# A nanobody against an Achromatium chemoreceptor zinc-binding protein

The target is a chemoreceptor zinc-binding domain-containing protein from an unclassified Achromatium.

Target sequence: MAVKHAFNASVAKLQHEMWKNKIITFLNGGPVPTEVSHRECQLGKWLYEEGGKEEYGSLPEMRHLEKEHTKFHDVIKQAIAMQQAGNEKEAWNLYESLKPLSKELLAIIDTLSNKLKQNKAS

Starting nanobody, numbered sequentially along the chain: EVQLQASGGGLVQPGGSLRLSCAASGILSRGSNFSWYRQAPGKQREVVATILNDGLSHYQDSVEGRFTISRDMAKNTVYLQMNSLKPEDTAVYFCNARNRGGGYLNYWGQGTQVTVSS

Predicted structure:
């Protein structure tokens, strides 16, 4: 499947900042987050439904992004499950572990964005 | 009945500091977690920082390293030390107390305005 639109680094970064806010809100008694799968955010849809993985999946940077993105969302699922099971301390520990994962993910997003801009400019 | 009163807001320049206080009246359970929230004009209220009943603190990523939540058990007061303030920190700040593990003891204070402007 051809890529429907270009990789949008700014949107991807914003959505992952929003996830950290959603989790800290939930841990403080807010609504249970939905659509938590790595396939359901805009980056996931771009990768798996809009041609991103098919077009760019062989790039090492894209494989790295996919791995860290999946891991980030898996930690989110675990944090929600732990809170719902009454294990508040572990849920907060999982939230804290999102912070280094987020930092790594944002750096990978920037690296990939720069690589795709170089290809576009040439 | 528990009542929370936030205070300490004001107008500061970017890079400045403020210390917010949240004094509780009434009896707070030992199991209570305390949080600071903020709400900027036109935006949804968001969590800024939480201090758990065991003393561990957690922060929204955008304030980590700049803000510190703390609790004085003897004074029944929670604080938010805000350093390196930015215009985007402008909001009404609210304090909240919530029982650990239960949702039925959930207390809110009145807000205090923080404005960061040159």
């Amino acid at each position: 499947m051809a890529v429907k639109h270009a990789f949008n680094a700014s949107v991807a970064k914003l959505q992952h900042e929003m996830w950290k806010n959603k989790i800290i809100t939930f841990l403080n008694g807010g609504p249970v987050p939905t659509e938590v799968s790595h396939r359901e955010c805009q980056l996931g849809k771009w990768l798996y439904e809009e041609g991103g993985k098919e077009e760019y999946g062989s790039l090492p940077e894209m494989r790295h992004l996919e791995k860290e993105h999946t891991k980030f969302h898996d930690v989110i699922k675990q944090a929600i499950a732990m809170q719902q099971a009454g294990n508040e301390k572990e849920a907060w520990n999982l939230y804290e572990s999102l912070k280094p994962l987020s930092k790594e993910l944002l750096a990978i997003i920037d690296t990939l964005s720069n690589k795709l801009k170089q290809n576009k400019a040439s | 009945e528990v009542q929370l009163q936030a205070s300490g807001g004001g107008l500061v320049q970017p890079g400045g500091s403020l210390r917010l206080s949240c004094a509780a009246s009434g009896i707070l359970s030992r199991g209570s977690n305390f949080s600071w929230y903020r709400q900027a004009p036109g935006k949804q209220r968001e969590v800024v920082a939480t201090i758990l009943n065991d003393g561990l603190s957690h922060y929204q990523d955008s304030v980590e390293g700049r803000f510190t939540i703390s609790r004085d058990m003897a004074k029944n007061t929670v604080y938010l030390q805000m350093n390196s303030l930015k215009p985007e920190d402008t909001a009404v700040y609210f304090c909240n107390a919530r029982n650990r593990g239960g949702g039925y003891l959930n207390y809110w204070g009145q807000g205090t305005q923080v404005t960061v402007s040159s």

All structures here are computed, and the effect of each swap is inferred from those predictions rather than measured.

## CDR3 and the contacts around the target's Asn28 and Trp92

The first variant puts asparagine in place of the nanobody's Tyr104, a CDR3 residue with no steady target contact. Taken on its own, the swap appears binding-neutral in the prediction. Asn104 finds no partner either, so the ring seems dispensable. The starting design remains the reference, the best design so far.

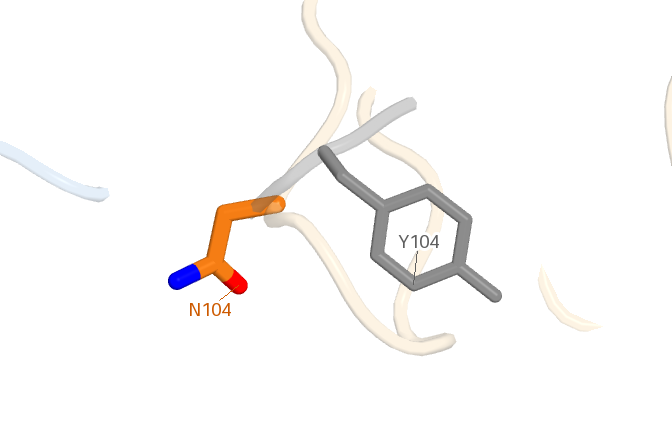
Asparagine in place of Tyr104, with no target residue near enough to draw; close-ups show old side chains in gray, new ones in orange and target residues in blue. Each close-up shows one of several predicted models, with close polar atoms joined by dashes; only those that persist from model to model count as bonds in the text.

Next come glycine in place of Ser35, alanine in place of Ser57, isoleucine in place of His58 and glutamine in place of Arg98. Ser35 and Arg98 hydrogen-bond to the target's Asn28, His58 lies against its Trp92 and hydrogen-bonds to its Glu96, and Ser57 has no partner. Given these swaps, the variant is expected to fall far short of the reference. No reliable pose emerges, perhaps because several hydrogen bonds are disturbed at once.

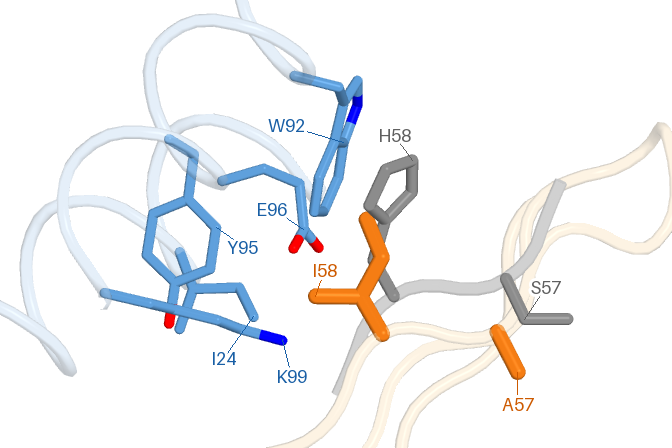
Isoleucine in place of His58 and alanine in place of Ser57, near the target's Trp92, Tyr95 and Glu96.

Another variant pairs glycine in place of Ser35 with leucine in place of His58, again altering contacts to the target's Asn28, Trp92 and Glu96. It also has asparagine in place of both Ser57 and Asp54, which grazes the target's Lys89. It would seem that these swaps leave predicted affinity far lower. The pose is again uncertain. Arg98 is intact this time, so suspicion falls on positions 35 and 58, where neither new side chain can hydrogen-bond.

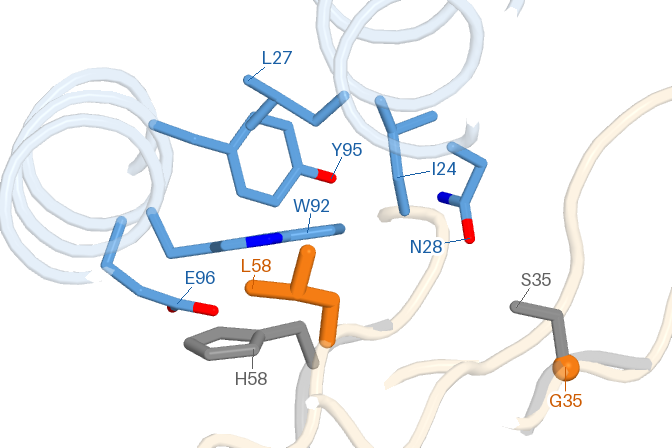
Leucine in place of His58 and glycine in place of Ser35, overlaid on the reference pose near the target's Asn28, Trp92 and Glu96.

## CDR2 and the target's Lys89 and Lys99

Now try lysine in place of Tyr59, whose backbone hydrogen-bonds to the target's Tyr95 and Lys99. The predicted result for binding is parity with the reference, which stays unchanged. Lys59 keeps both bonds, as one might expect of contacts made by the main chain.

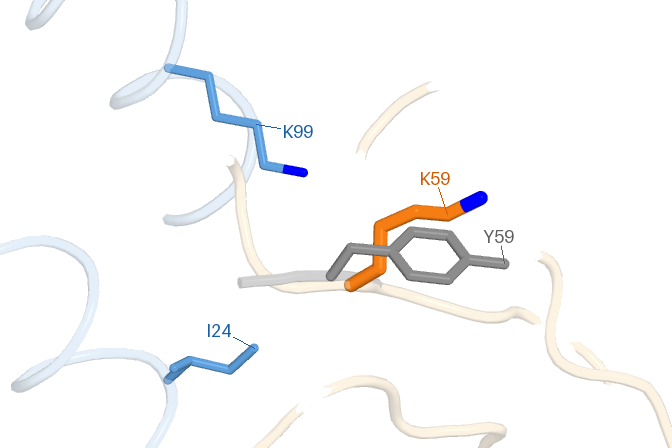
Lysine in place of Tyr59, with the target's Ile24 and Lys99.

The next set is glycine in place of Asn33, leucine in place of Thr50, tyrosine in place of Leu52 and lysine in place of Arg98. Asn33 hydrogen-bonds to the target's Glu88, Thr50 and Arg98 bond to its Asn28, and Thr50 and Leu52 rest on its Trp92. Under these swaps, modelled affinity moves sharply downward. Leu50 touches the target's Ile24, Asn28 and Trp92, and Tyr52 hydrogen-bonds to its Glu88 and Trp92. But Gly33 has no partner and both original bonds to Asn28 are gone, a loss the added contacts apparently cannot cover.

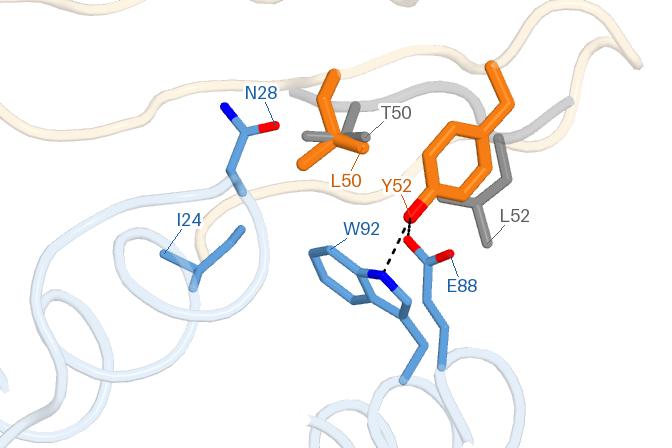
Leucine in place of Thr50 and tyrosine in place of Leu52, with the target's Ile24, Asn28, Glu88 and Trp92.

Consider aspartate in place of Leu56, a CDR2 residue with no steady target contact. Predicted binding goes up. Asp56 forms a salt bridge with the target's Lys89, so the likely benefit is that an idle hydrophobic side chain becomes a partner for a nearby positive charge. This variant is the new reference.

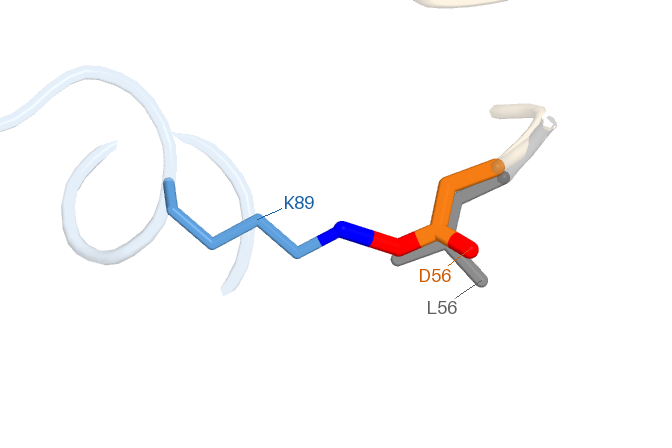
Aspartate in place of Leu56, with the target's Lys89.

Then come glycine in place of Asp56, proline in place of Ser57, leucine in place of Arg98 and histidine in place of Asn106. Asp56 bridges to the target's Lys89 and Arg98 bonds to the backbone of its Asn28, while the other two lack partners. Taken together, the swaps appear binding-neutral in the model, and none is kept. The salt bridge disappears and Leu98 only brushes Asn28, but His106 takes over the backbone bond. Gains and losses may be cancelling.

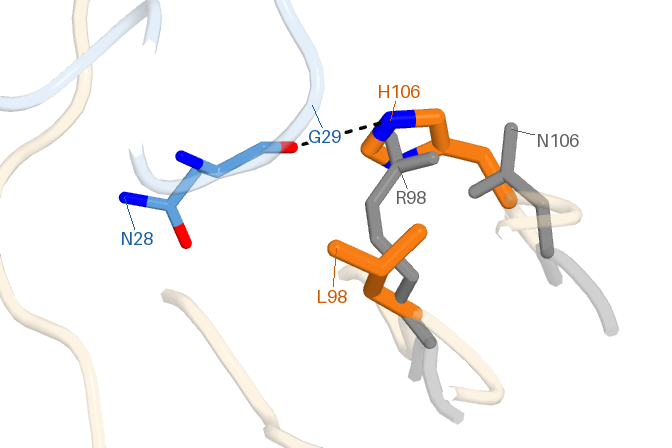
Leucine in place of Arg98 and histidine in place of Asn106, with the target's Asn28 and Gly29.

What about tryptophan in place of Leu52, which sits against the target's Trp92? Given this swap, the variant is expected to bind far less well than the reference. Trp52 reaches the target's Glu88, Lys89 and Trp92, but the pose shifts. The nanobody's Thr50 leaves Trp92, and its Tyr59 loses both backbone bonds. The large ring probably pushes the rest of CDR2 out of position.

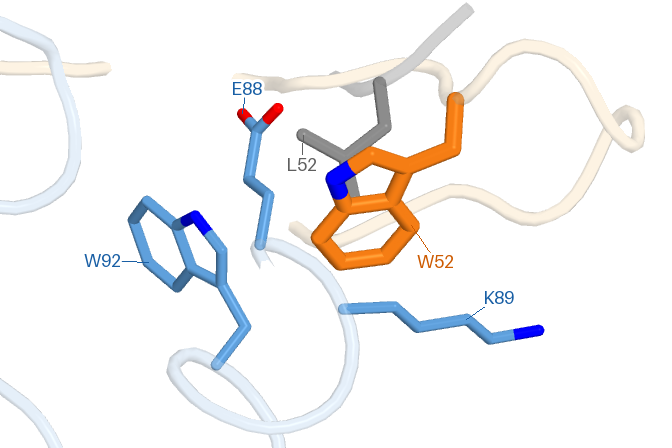
Tryptophan in place of Leu52, with the target's Glu88, Lys89 and Trp92.

## The target's Leu27 to Gly29 and the neighboring helix

Leucine in place of Arg98 and histidine in place of Asn106 return, now with isoleucine in place of Gly31 and asparagine in place of Tyr104. Of the old residues, only Arg98 has a steady partner, the target's Asn28. It would seem that this combination leaves predicted affinity higher, and all four swaps enter the reference.

Leu98 settles against Asn28, and His106 bonds to that residue's backbone. The nanobody's Arg100 gains a bond to the backbone of the target's Leu27, and its Leu105 meets the target's Gly29, although Asn33 loses its bond to the target's Glu88. Ile31 and Asn104 make no steady contact. A closer CDR3 fit, this time with Asp56 retained, is a plausible explanation, but no single swap can be credited.

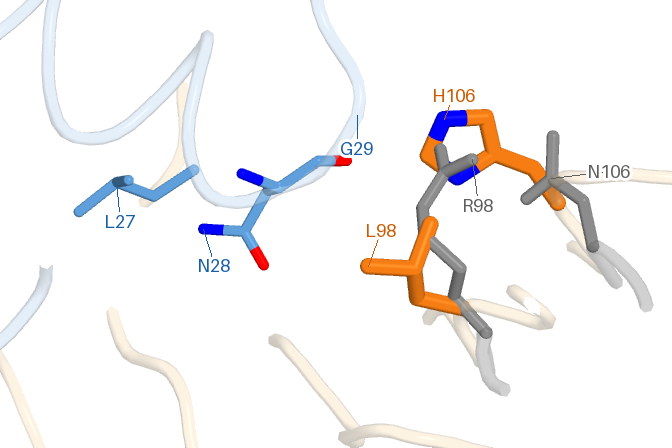
Leucine in place of Arg98 and histidine in place of Asn106, with the target's Leu27, Asn28 and Gly29.

The following variant has phenylalanine in place of Leu52, Asp54 and Leu98, plus arginine in place of His58. On the target, Leu52 touches Trp92, Asp54 now bridges to Lys89, Leu98 touches Asn28, and His58 meets Trp92 and Glu96. The computed result for binding is a large loss relative to the reference. Arg58 forms a salt bridge with Glu96, and Phe52 and Phe98 keep their partners, but Phe54 has none. Thr50 again loses Trp92, hinting that a ring at position 52 crowds this spot.

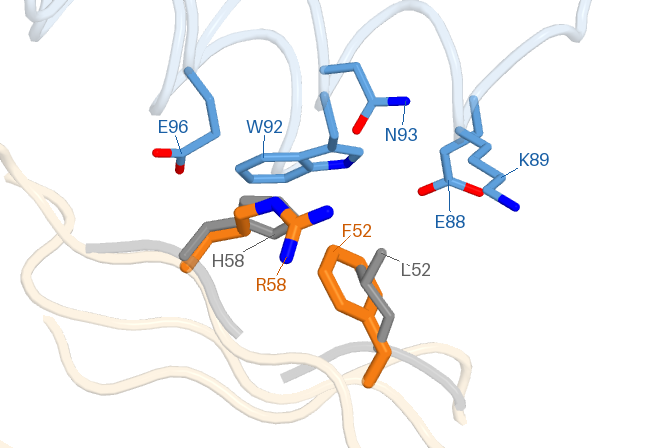
Arginine in place of His58 and phenylalanine in place of Leu52, near the target's Lys89, Trp92 and Glu96.

Next are isoleucine in place of Asn33, tyrosine in place of both Ser35 and Asp56, and phenylalanine in place of Tyr59. Asn33 now only grazes the target, while Ser35 bonds to its Asn28, Asp56 to its Lys89, and the Tyr59 backbone to its Tyr95 and Lys99. Under these swaps, predicted affinity drops steeply. The model finds no convincing placement. Tyrosine may be too large for Ser35's space, and the Asp56 charge is gone too.

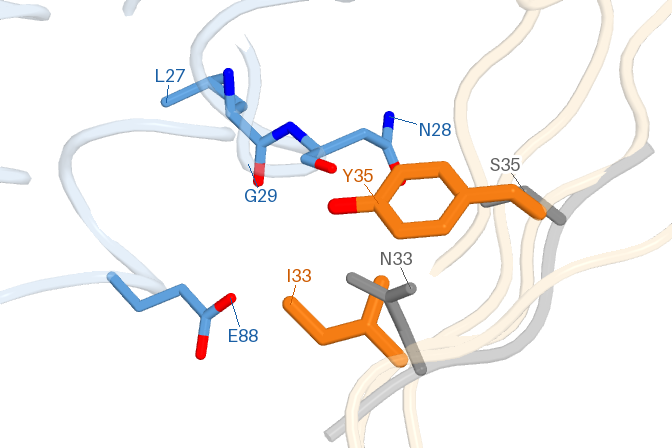
Isoleucine in place of Asn33 and tyrosine in place of Ser35, overlaid on the reference pose near the target's Asn28 and Glu88.

## Asp54 and the nanobody's loop edges

Serine in place of Asp54 alters one of two aspartates paired with the target's Lys89. Predicted binding stays put, as does the reference. Ser54 makes no steady contact, so this salt bridge looks optional, perhaps because Asp56 still serves the same lysine.

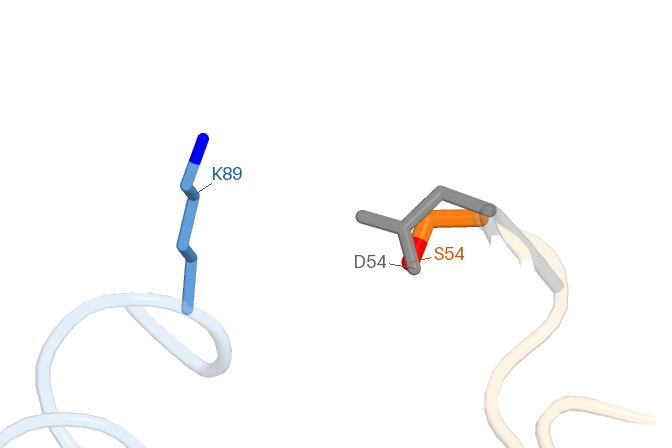
Serine in place of Asp54, with the target's Lys89.

Serine in place of Asp54 is then joined by isoleucine in place of Leu28, leucine in place of Phe34 and serine in place of Gly102, three nanobody positions without steady target contacts. Taken together, they appear neutral for modelled binding and are not kept. None of the new residues engages the target, suggesting that the extra swaps matter little to the interface.

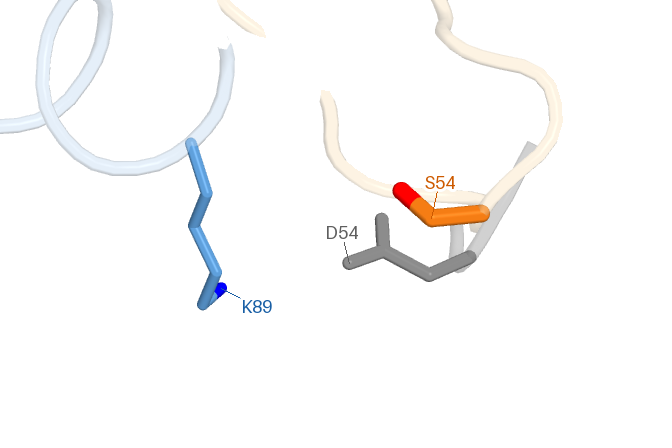
Serine in place of Asp54, shown with the target's Lys89.

Within CDR3, isoleucine goes in place of Asn99, which has no target partner. Given this swap, the variant is expected to equal the reference, which stands. Ile99 has no partner either. The nanobody's His106 and Leu105 lose their contacts while its Asn104 bonds to the backbone of the target's Gly29, so the loop may have more than one workable fit.

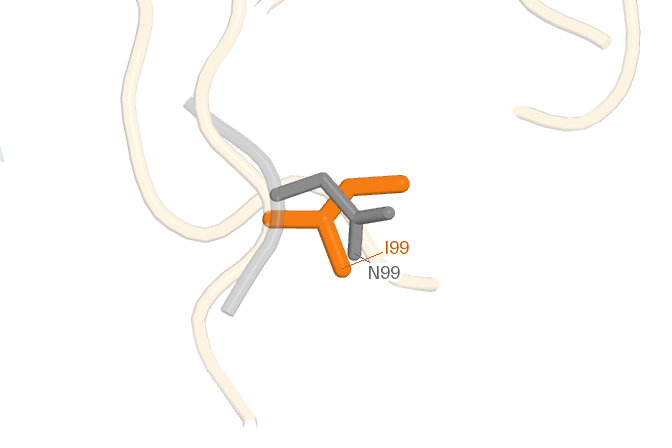
Isoleucine in place of Asn99, with no target residue near enough to draw.

Serine in place of Gly102, another CDR3 residue without a contact, now appears alone. It would seem to leave predicted affinity where it was, and is not adopted. Ser102 stays clear of the target, and the loop apparently does not need glycine's flexibility here.

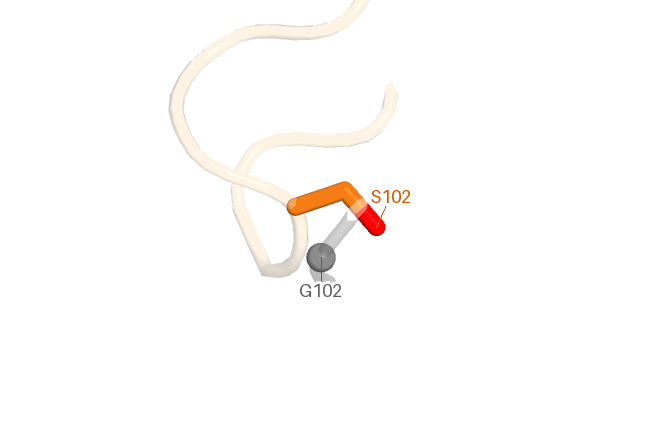
Serine in place of Gly102, with no target residue in range.

## Across the three CDRs

Another combination puts aspartate in place of Asn33, tyrosine in place of Ser35, valine in place of Leu52 and phenylalanine in place of Leu105. On the target, these positions respectively graze Glu88, bond to Asn28, touch Trp92 and touch Gly29. The predicted result for binding is a heavy loss against the reference. No dependable pose is found. Bulk at position 35 is again a suspect, as is a negative charge near Glu88.

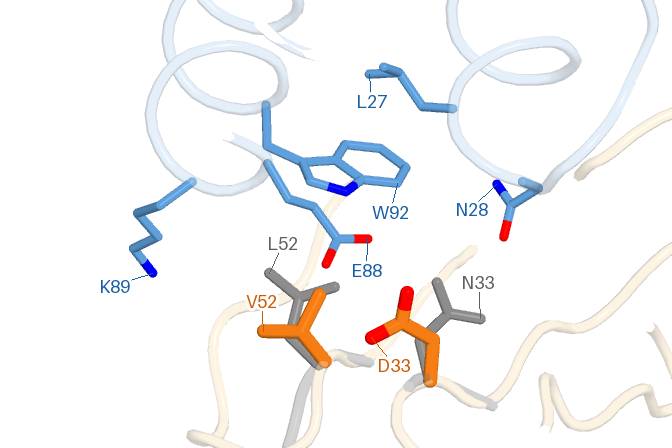
Valine in place of Leu52 and aspartate in place of Asn33, overlaid on the reference pose near the target's Asn28, Glu88 and Trp92.

A chemically conservative set has serine in place of Thr50, glutamate in place of Asp56, glutamine in place of His58 and isoleucine in place of Leu105. Thr50 contacts the target's Asn28 and Trp92, Asp56 its Lys89, His58 its Trp92 and Glu96, and Leu105 its Gly29. Under these swaps, computed affinity falls a long way, and the pose is unresolved. Losing both threonine's methyl group and histidine's ring may leave Trp92 poorly covered.

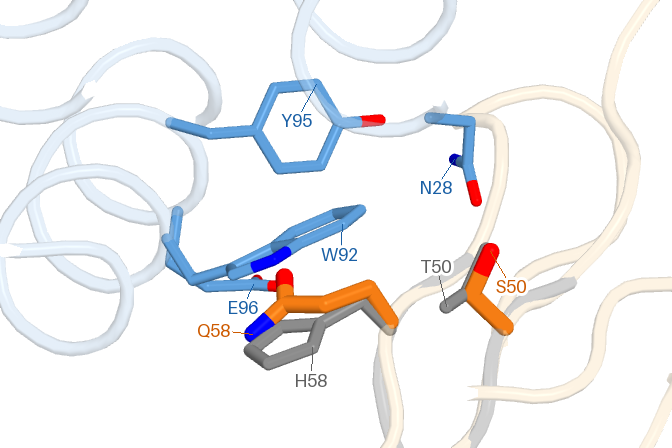
Glutamine in place of His58 and serine in place of Thr50, overlaid on the reference pose near the target's Asn28, Trp92 and Glu96.

In CDR1, serine goes in place of Arg30, which has no steady target contact. Predicted binding holds level, and the reference is unchanged. Ser30 also makes no contact, so this charge seems to contribute little.

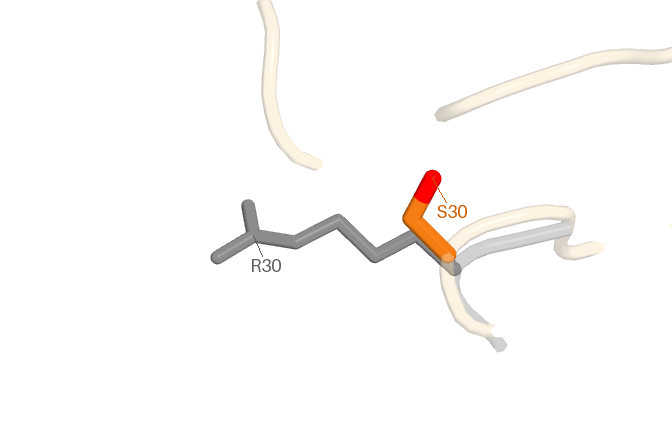
Serine in place of Arg30, with no target residue close enough to show.

Now take tryptophan in place of Leu52, arginine in place of Asp56, histidine in place of Leu98 and asparagine in place of Arg100. The first three touch the target's Trp92, Lys89 and Asn28 respectively, while Arg100 bonds to its Leu27 backbone and forms a salt bridge with its Glu88. Taken together, the swaps appear to strongly disfavor predicted binding. No trustworthy pose results. Trp52 was costly alone, and Arg56 would probably repel Lys89.

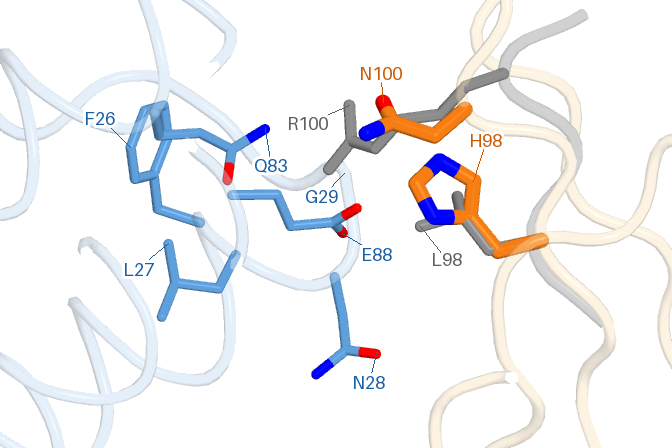
Asparagine in place of Arg100 and histidine in place of Leu98, overlaid on the reference pose near the target's Leu27, Asn28 and Glu88.

## What this target wants

The best design carries Ile31, Asp56, Leu98, Asn104 and His106. It has a confidently modelled interface and is predicted to bind better than the starting nanobody.

Final sequence: EVQLQASGGGLVQPGGSLRLSCAASGILSRISNFSWYRQAPGKQREVVATILNDGDSHYQDSVEGRFTISRDMAKNTVYLQMNSLKPEDTAVYFCNALNRGGGNLHYWGQGTQVTVSS

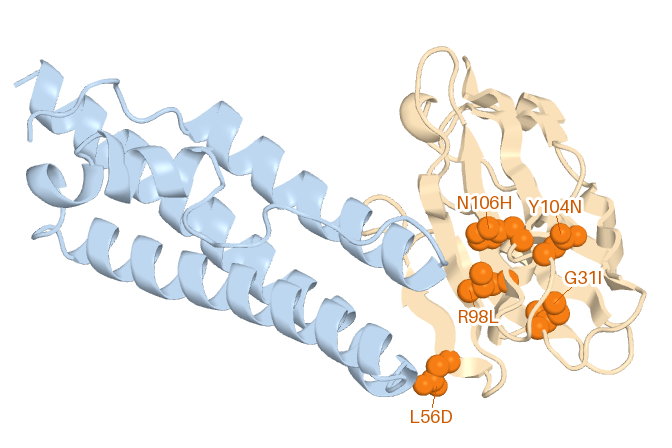
The final complex, with the target in pale blue, the nanobody in pale orange and side chains that differ from the start as orange spheres.

The predictions favor small hydrogen-bonding side chains, Ser35 and Thr50, facing the target's Asn28. They favor covering its Trp92 with Thr50, a medium-sized Leu52 and His58, which also bonds to its Glu96. Every variant altering one of these four positions fares far worse, though only tryptophan at 52 is tested alone.

The clearest single gain is an aspartate at position 56, facing the target's Lys89, while a second at 54 seems optional. In CDR3, the favored arrangement sets Leu98, Arg100, Leu105 and His106 along the target's Leu27 to Gly29, with Arg100 also pairing with its Glu88.

The framework contributes untested contacts, with Val47 on the target's Ile24 and Asn28, and Asp61 and Glu64 paired with its Lys20 and Lys99. Position 59 works through its backbone and tolerates lysine.

The predictions argue against bulky rings at 52 and, less directly, against rings at 35 or a positive charge at 56. Extra contacts are not expected to help when they displace the ones around the target's Asn28 and Trp92.